Engineer: The target is a bacterial HicB family antitoxin, or possibly one domain of it: MTKPTFSHKGYHGTGEISTEDNCLHGKVLFIDDLITYEGENPGELKQAFIDAVDRYIDYCERTGKPANRPYSGSFNVRVGSDVHRDACLAASESEQSLNEFVRDCIVTCLTQRQSVA

The starting design is an 81-residue minibinder: SLQRLKDSLIALLERLAREHPGKDARRFRRLAKKIAEVPVENRRVFESGNLQQQITDLMREANVPPSDIAELRRLFEAAAQ

Predicted structure:
Amino acid sequence: MTKPTFSHKGYHGTGEISTEDNCLHGKVLFIDDLITYEGENPGELKQAFIDAVDRYIDYCERTGKPANRPYSGSFNVRVGSDVHRDACLAASESEQSLNEFVRDCIVTCLTQRQSVA
Amino acid sequence: SLQRLKDSLIALLERLAREHPGKDARRFRRLAKKIAEVPVENRRVFESGNLQQQITDLMREANVPPSDIAELRRLFEAAAQ
């Protein structure tokens, strides 16, 4: 997973080197729109990222389109029929909805990873 | 089709990169390369209007003639049909 270099108004973006084009460039992560920027040095790249995010938000506001945001809190995953069945059964045994059961499993897994790190 | 739109956008941007100097040429080339990386299955990139606006802004900042901006508009309109 690419670690973001920049943060602005809840958006995160990368910084990469292109020797072919003799520049720095990047894109906003974790959204379904394409938001890109480039610059000649790190300061210019940072400002280009900020400007790109601001222009995107302004465009969405002006056109009435919802800005795509990272980390909506909702996503789809395919787990296969066996895992799906077992998750449903486990959720029922715990008197939880499937969504609650899965959410708790993800939280537990993330908490465990912090303990090991 | 979105593949035709994608290919046409890349061709337009690459042409503009050859016709414009320095920083503007680089900006056109970088955008063409970023577009090339987007699979056409990501319909939102091509249909949301955000990409069209980004290219339009870049073209206006480079002082491209209105005929090129009109060409861009026609490409997106044709793909919407």
């Amino acid at each position: 997973m690419t670690k973001p270099t920049f943060s602005h108004k809840g958006y995160h973006g990368t910084g990469e080197i292109s020797t072919e084009d003799n520049c720095l460039h990047g894109k906003v992560l974790f959204i379904d729109d394409l938001i890109t920027y480039e610059g000649e040095n790190p300061g210019e790249l940072k400002q280009a990222f900020i400007d790109a995010v601001d222009r995107y938000i302004d465009y969405c506001e002006r056109t009435g389109k919802p800005a795509n945001r990272p980390y909506s809190g909702s996503f789809n995953v395919r787990v296969g029929s066996d895992v799906h069945r077992d998750a449903c059964l486990a959720a029922s045994e715990s008197e939880q909805s499937l969504n609650e059961f899965v959410r708790d499993c993800i939280v537990t897994c993330l908490t465990q990873r912090q303990s090991v790190a | 089709s979105l593949q035709r739109l994608k290919d046409s956008l890349i061709a337009l941007l690459e042409r503009l990169a050859r016709e414009h100097p320095g920083k503007d040429a680089r900006r056109f080339r970088r955008l063409a390369k970023k577009i090339a990386e987007v699979p056409v299955e990501n319909r939102r990139v091509f249909e949301s209007g955000n990409l069209q606006q980004q290219i339009t802004d870049l073209m206006r900042e480079a002082n491209v003639p209105p005929s090129d901006i009109a060409e861009l508009r026609r490409l997106f309109e044709a793909a919407a049909q």

Where do they meet?

Analyst: The binder's second helix lies across the target's strands at His25, Thr36 and Glu38, reaching acidic loop residues such as Asp21. Its third and fourth helices meet the target's Asp32 to Leu34 loop and the helix bearing Tyr56 and Tyr59. Nothing here is measured in a lab: the structures are computed, and each effect is a prediction drawn from them.

Engineer: Take K34Y. Binder Lys34 hydrogen-bonds to target His25 and rests against Leu34 and Thr36. Is it correct that this variant is predicted to outperform the starting design?

Analyst: Correct, and it becomes the baseline. Tyrosine keeps those contacts, adds target Gly26 and Lys27, and hydrogen-bonds to the Gly26 backbone, although binder Arg30 loses its hydrogen bond to His25. The broad ring probably covers this strand surface better than a flexible lysine.

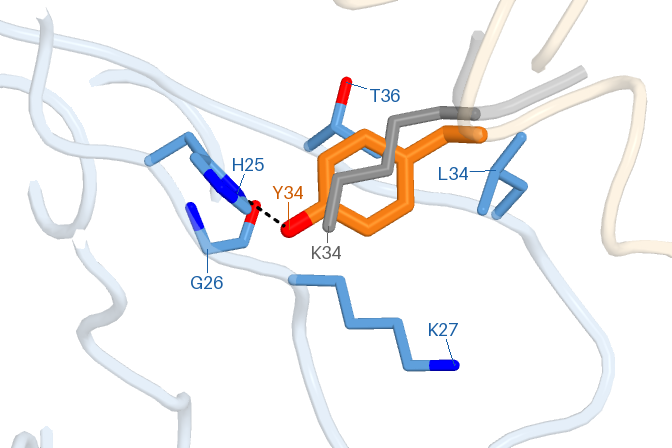
K34Y, with the old side chain gray, the new one orange, and target His25, Gly26, Lys27, Leu34 and Thr36 blue. The close-ups each come from a single predicted structure, whose polar contacts are dashed; the discussion ignores those that don't recur across predictions.

Engineer: In R30Y+N50L, binder Arg30 forms a salt bridge with target Asp21 and touches His25. Binder Asn50 hydrogen-bonds to the target's Leu34 backbone and meets Tyr56 and Tyr59. Does the pair leave the target more firmly bound than the baseline does?

Analyst: No, less firmly in the prediction. Tyr30 hydrogen-bonds to target Ser18 and Asp21, and Leu50 adds packing against Asp33 and Ile35. But the Arg30 salt bridge goes, as do binder Lys33's bridges to Glu20 and Asp21. Lost charge pairing may be the cost, though neither substitution is isolated.

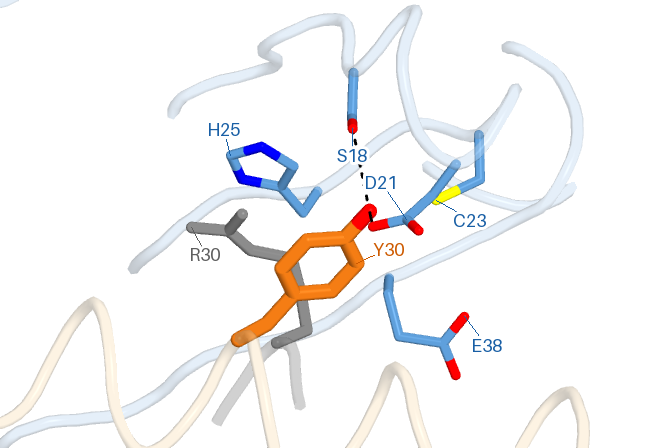
R30Y beside target Ser18, Asp21, Cys23, His25 and Glu38.

Engineer: R30Q+V38M replaces that arginine along with binder Val38, which leans on target Leu34. Does it bring stronger binding?

Analyst: No, predicted binding weakens. Met38 still meets Leu34, while Gln30 offers Asp21 a neutral hydrogen bond in place of a salt bridge. The missing charge is again a suspect, but methionine could contribute.

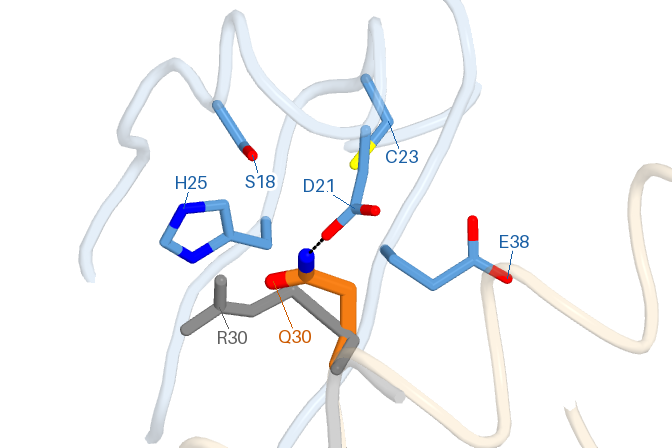
R30Q with target Ser18, Asp21, Cys23, His25 and Glu38.

Engineer: Binder Ile35 only grazes target Leu34. How does I35V alter the interaction?

Analyst: It leaves the modelled interaction essentially unaltered. Valine grazes Leu34 too, and a slightly smaller hydrophobic side chain seems to serve equally well.

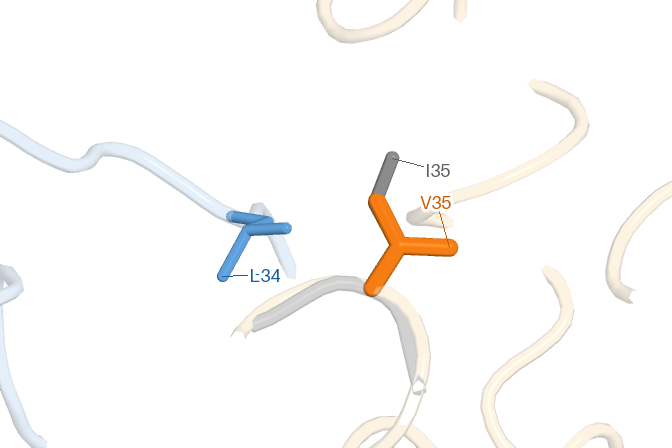
I35V near target Leu34.

Engineer: Binder Glu61 makes faint contact with target Arg55. True or false: E61R changes predicted binding very little.

Analyst: True. It puts two positive charges close together, yet without an evident penalty, perhaps because long side chains at the rim can turn toward water.

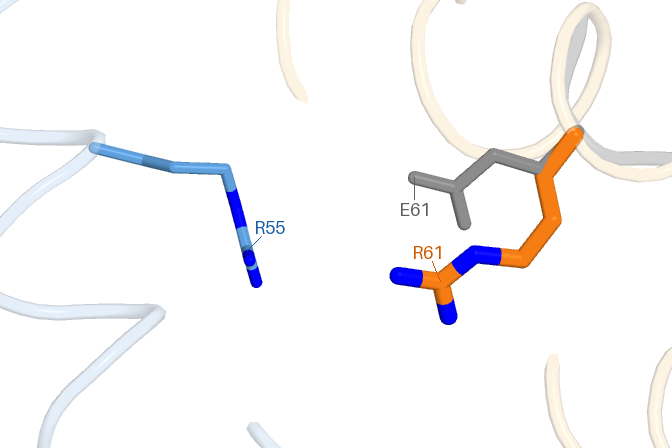
E61R near target Arg55.

Engineer: R30H+Q53K replaces the arginine paired with target Asp21, plus binder Gln53, which lies against target Tyr59. Is it correct to expect this to outperform the baseline?

Analyst: Incorrect; it is predicted to underperform. His30 hydrogen-bonds to target Asp21 and Glu38, but both it and binder Lys33 lack a salt bridge to Asp21. Lys53 keeps the Tyr59 contact while approaching the target's positive Arg62. Either change could hurt.

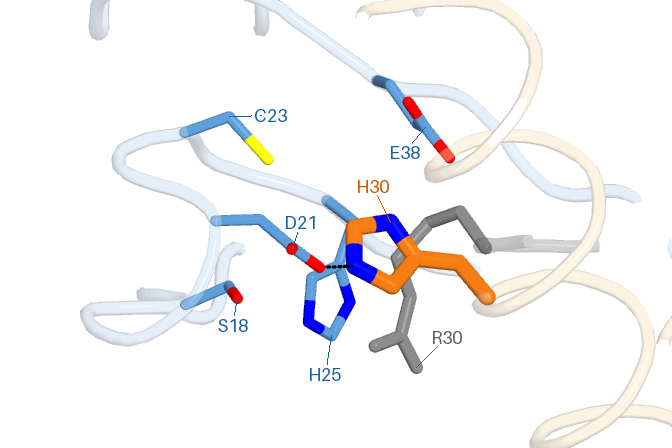
R30H among target Ser18, Asp21, Cys23, His25 and Glu38.

Engineer: I'm curious about R30H alone, giving up the same arginine contacts with target Asp21 and His25. Is the target held more firmly?

Analyst: No, less firmly, as modelled, so this substitution is enough to do harm. Histidine makes the same hydrogen bonds, and binder Lys33 again loses Asp21. Being shorter and mostly neutral, histidine probably cannot match arginine at this acidic patch, which fits the tyrosine and glutamine variants too.

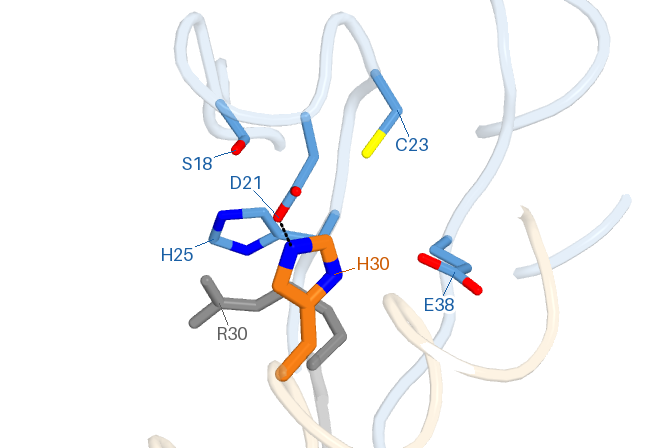
R30H with target Ser18, Asp21, Cys23, His25 and Glu38 around it.

Engineer: In L51W+Q54L, binder Leu51 just brushes target Leu34, and binder Gln54 hydrogen-bonds to that residue's backbone. Does stronger binding result?

Analyst: No, predicted binding weakens sharply. The binder has no reliable placement, so there are no new contacts to read. Bulky tryptophan may disrupt packing, and leucine cannot make glutamine's hydrogen bond, but I cannot separate the two.

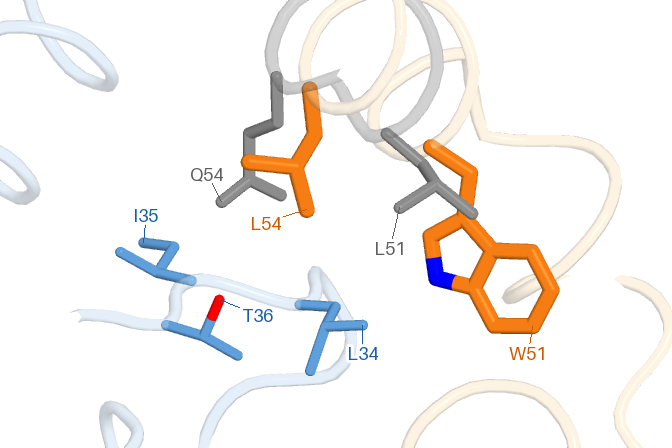
L51W+Q54L with target Leu34, Ile35 and Thr36.

Engineer: Return to binder Glu61, at the edge of target Arg55. What does E61G do to the interaction?

Analyst: The computed interaction stays about the same. Glycine makes no lasting target contact, so this position apparently contributes little.

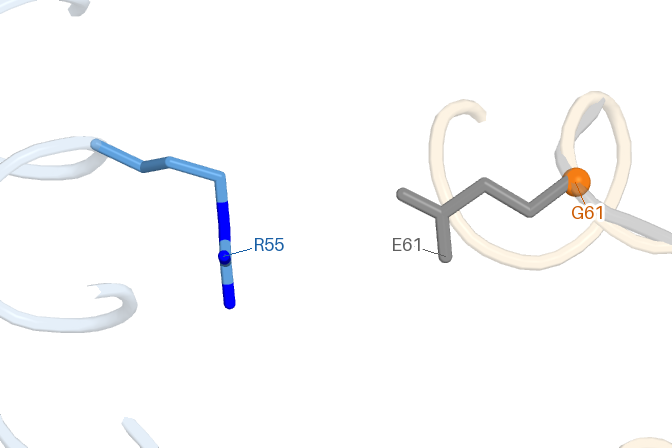
E61G near target Arg55.

Engineer: N50A+Q53M replaces two binder residues that touch target Tyr59, with Asn50 also bonding to the Leu34 backbone and meeting Tyr56. True or false: predicted binding changes very little.

Analyst: True. Ala50 sits against target Asp33 and Tyr56, Met53 stays on Tyr59, and binder Gln54 gains contact with Ile35. The asparagine's hydrogen bond seems dispensable, or else the new packing offsets its loss.

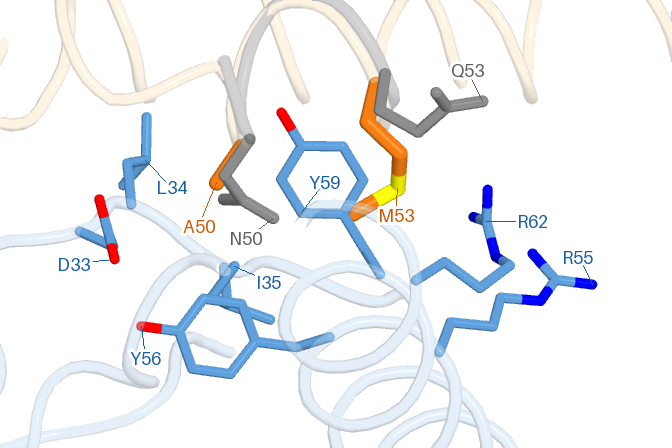
N50A+Q53M with target Asp33, Leu34, Ile35, Arg55, Tyr56, Tyr59 and Arg62.

Engineer: V45A+N50A trims that same asparagine and binder Val45, which presses on target Asp33 and Leu34. Is it correct that this outperforms the baseline?

Analyst: Correct, by prediction, and this is now the baseline. Ala45 scarcely reaches the loop, while Ala50 rests on target Tyr56 and Tyr59. Their binder neighbors gain contacts: Asn42 meets target Asp32, Arg44 hydrogen-bonds to Tyr56, and Gln54 to Thr36. Smaller side chains may let the surfaces settle closer, though the credit belongs to the pair.

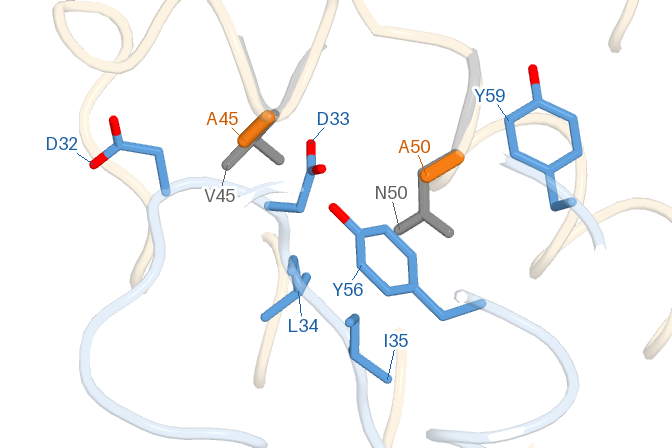
V45A+N50A with target Asp32, Asp33, Leu34, Ile35, Tyr56 and Tyr59.

Engineer: I wonder about V38A, which shortens the binder valine lying on target Leu34. Does it hold the target more firmly?

Analyst: No, about as firmly in the prediction. Alanine hardly reaches Leu34, and binder Arg44 loses its hydrogen bond to Tyr56. Neither contact appears essential.

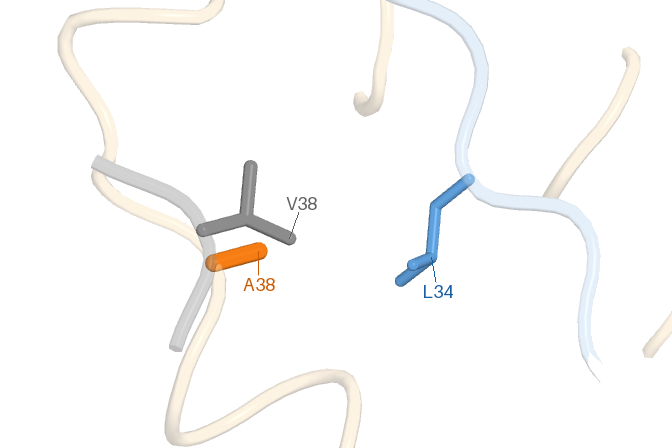
V38A beside target Leu34.

Engineer: In L9I+L31Q, binder Leu9 has no persistent target contact, and binder Leu31 skims target Leu34 and Thr36. Does this strengthen binding?

Analyst: No; predicted binding matches the baseline. Ile9 stays clear of the target. Gln31 hydrogen-bonds to Thr36, but binder Gln54 loses its bond to the Leu34 backbone, possibly an even trade.

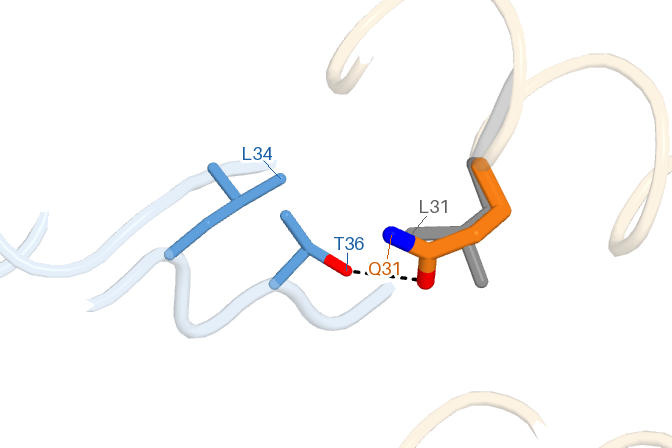
L31Q beside target Leu34 and Thr36.

Engineer: Binder Gln54 hydrogen-bonds to target Thr36 and to the backbone at Leu34 and Thr36. State how Q54D alters the interaction.

Analyst: The predicted interaction is largely unaltered, although the shorter aspartate loses those bonds and only brushes Leu34. The contacts don't explain that tolerance. It casts some suspicion on Trp51 in L51W+Q54L, without clearing Leu54.

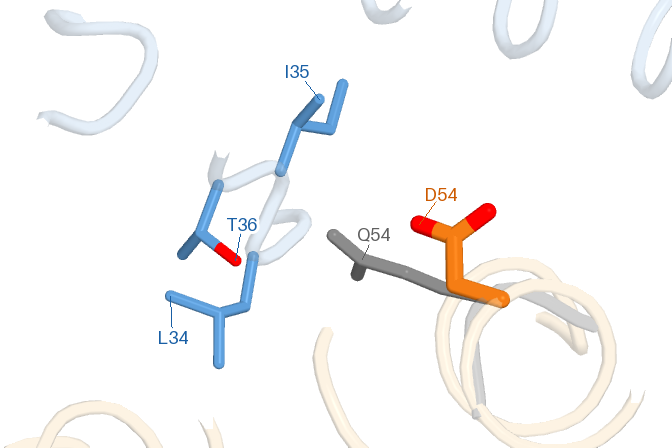
Q54D with target Leu34, Ile35 and Thr36.

Engineer: L31I alters the binder leucine skimming target Leu34 and Thr36. True or false: it changes binding very little.

Analyst: True, as computed. Isoleucine retains only a light touch on Thr36, consistent with a similar side chain in a peripheral position.

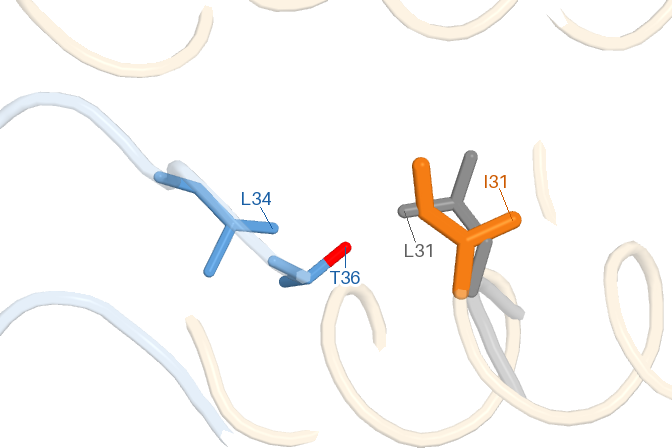
L31I near target Leu34 and Thr36.

Engineer: In A50N+E61D, binder Ala50 rests on target Tyr56 and Tyr59, while Glu61 now has no stable target contact. Is it correct to expect this to beat the baseline?

Analyst: Incorrect; predicted performance is on par. Asn50 regains the Leu34 backbone bond and touches Tyr56, binder Gln54 loses a hydrogen bond to Thr36, and Asp61 stays out of contact. This hints that Ala45 matters more than Ala50 in the earlier gain, though no variant tests V45A entirely alone.

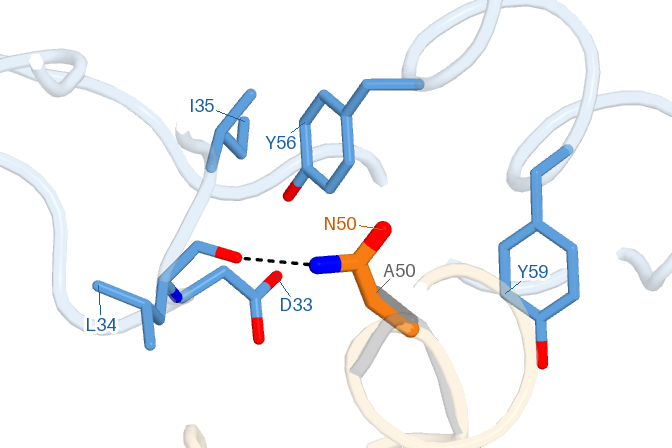
A50N with target Asp33, Leu34, Ile35, Tyr56 and Tyr59.

Engineer: And I35N, at the binder isoleucine that grazes target Leu34? Is the target bound more firmly?

Analyst: No, less firmly by prediction. Asparagine grazes Leu34 just the same, so target contacts don't explain it. Since valine is tolerated, this position may need a hydrophobic side chain to support the binder's own fold.

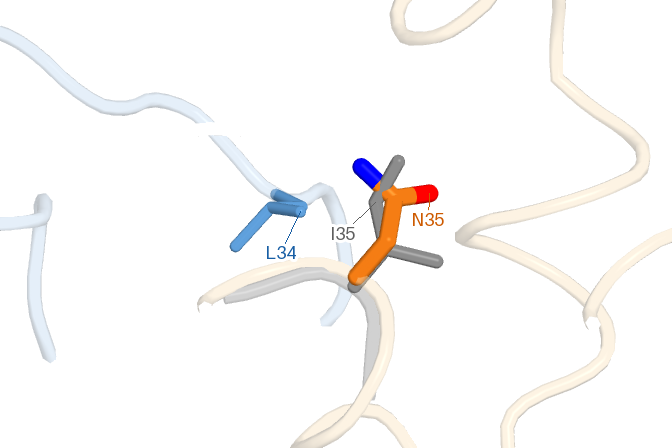
I35N near target Leu34.

Engineer: Which design comes out best overall?

Analyst: The one carrying K34Y+V45A+N50A, with a confidently modelled interface and far better predicted binding than the starting design: SLQRLKDSLIALLERLAREHPGKDARRFRRLAKYIAEVPVENRRAFESGALQQQITDLMREANVPPSDIAELRRLFEAAAQ

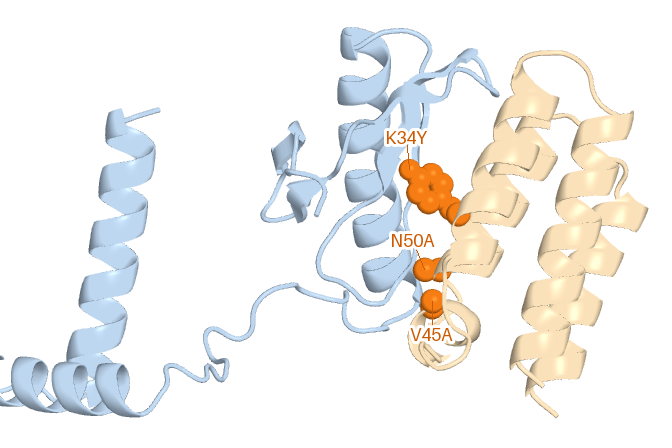
The final complex, target pale blue and binder pale orange, with side chains that differ from the start as orange spheres.

Engineer: So what does this target want from a binder?

Analyst: The predictions favor positive charges along the second helix, facing target Glu20, Asp21, Glu38 and Glu40. Binder Arg26, Arg27, Arg29, Arg30 and Lys33 supply them. Only Arg30 is probed, and every variant replacing it fares worse, even with extra hydrogen bonds. Tyrosine is favored at binder position 34, spanning target His25 to Lys27 along with Leu34 and Thr36.

At the target's Asp32 to Leu34 loop and neighboring tyrosines, the favored combination is alanine at binder positions 45 and 50, though asparagine also serves at 50. Around them, binder Asn42, Arg44 and Ser48 make polar contacts with the loop, and Gly49 and Gln53 meet Tyr59, none of them tested singly.

Binder positions 31, 38 and 61 accept some change without predicted gain, and 54 accepts aspartate. The predictions argue against losing the charge at 30, making 35 polar, or combining tryptophan at 51 with leucine at 54.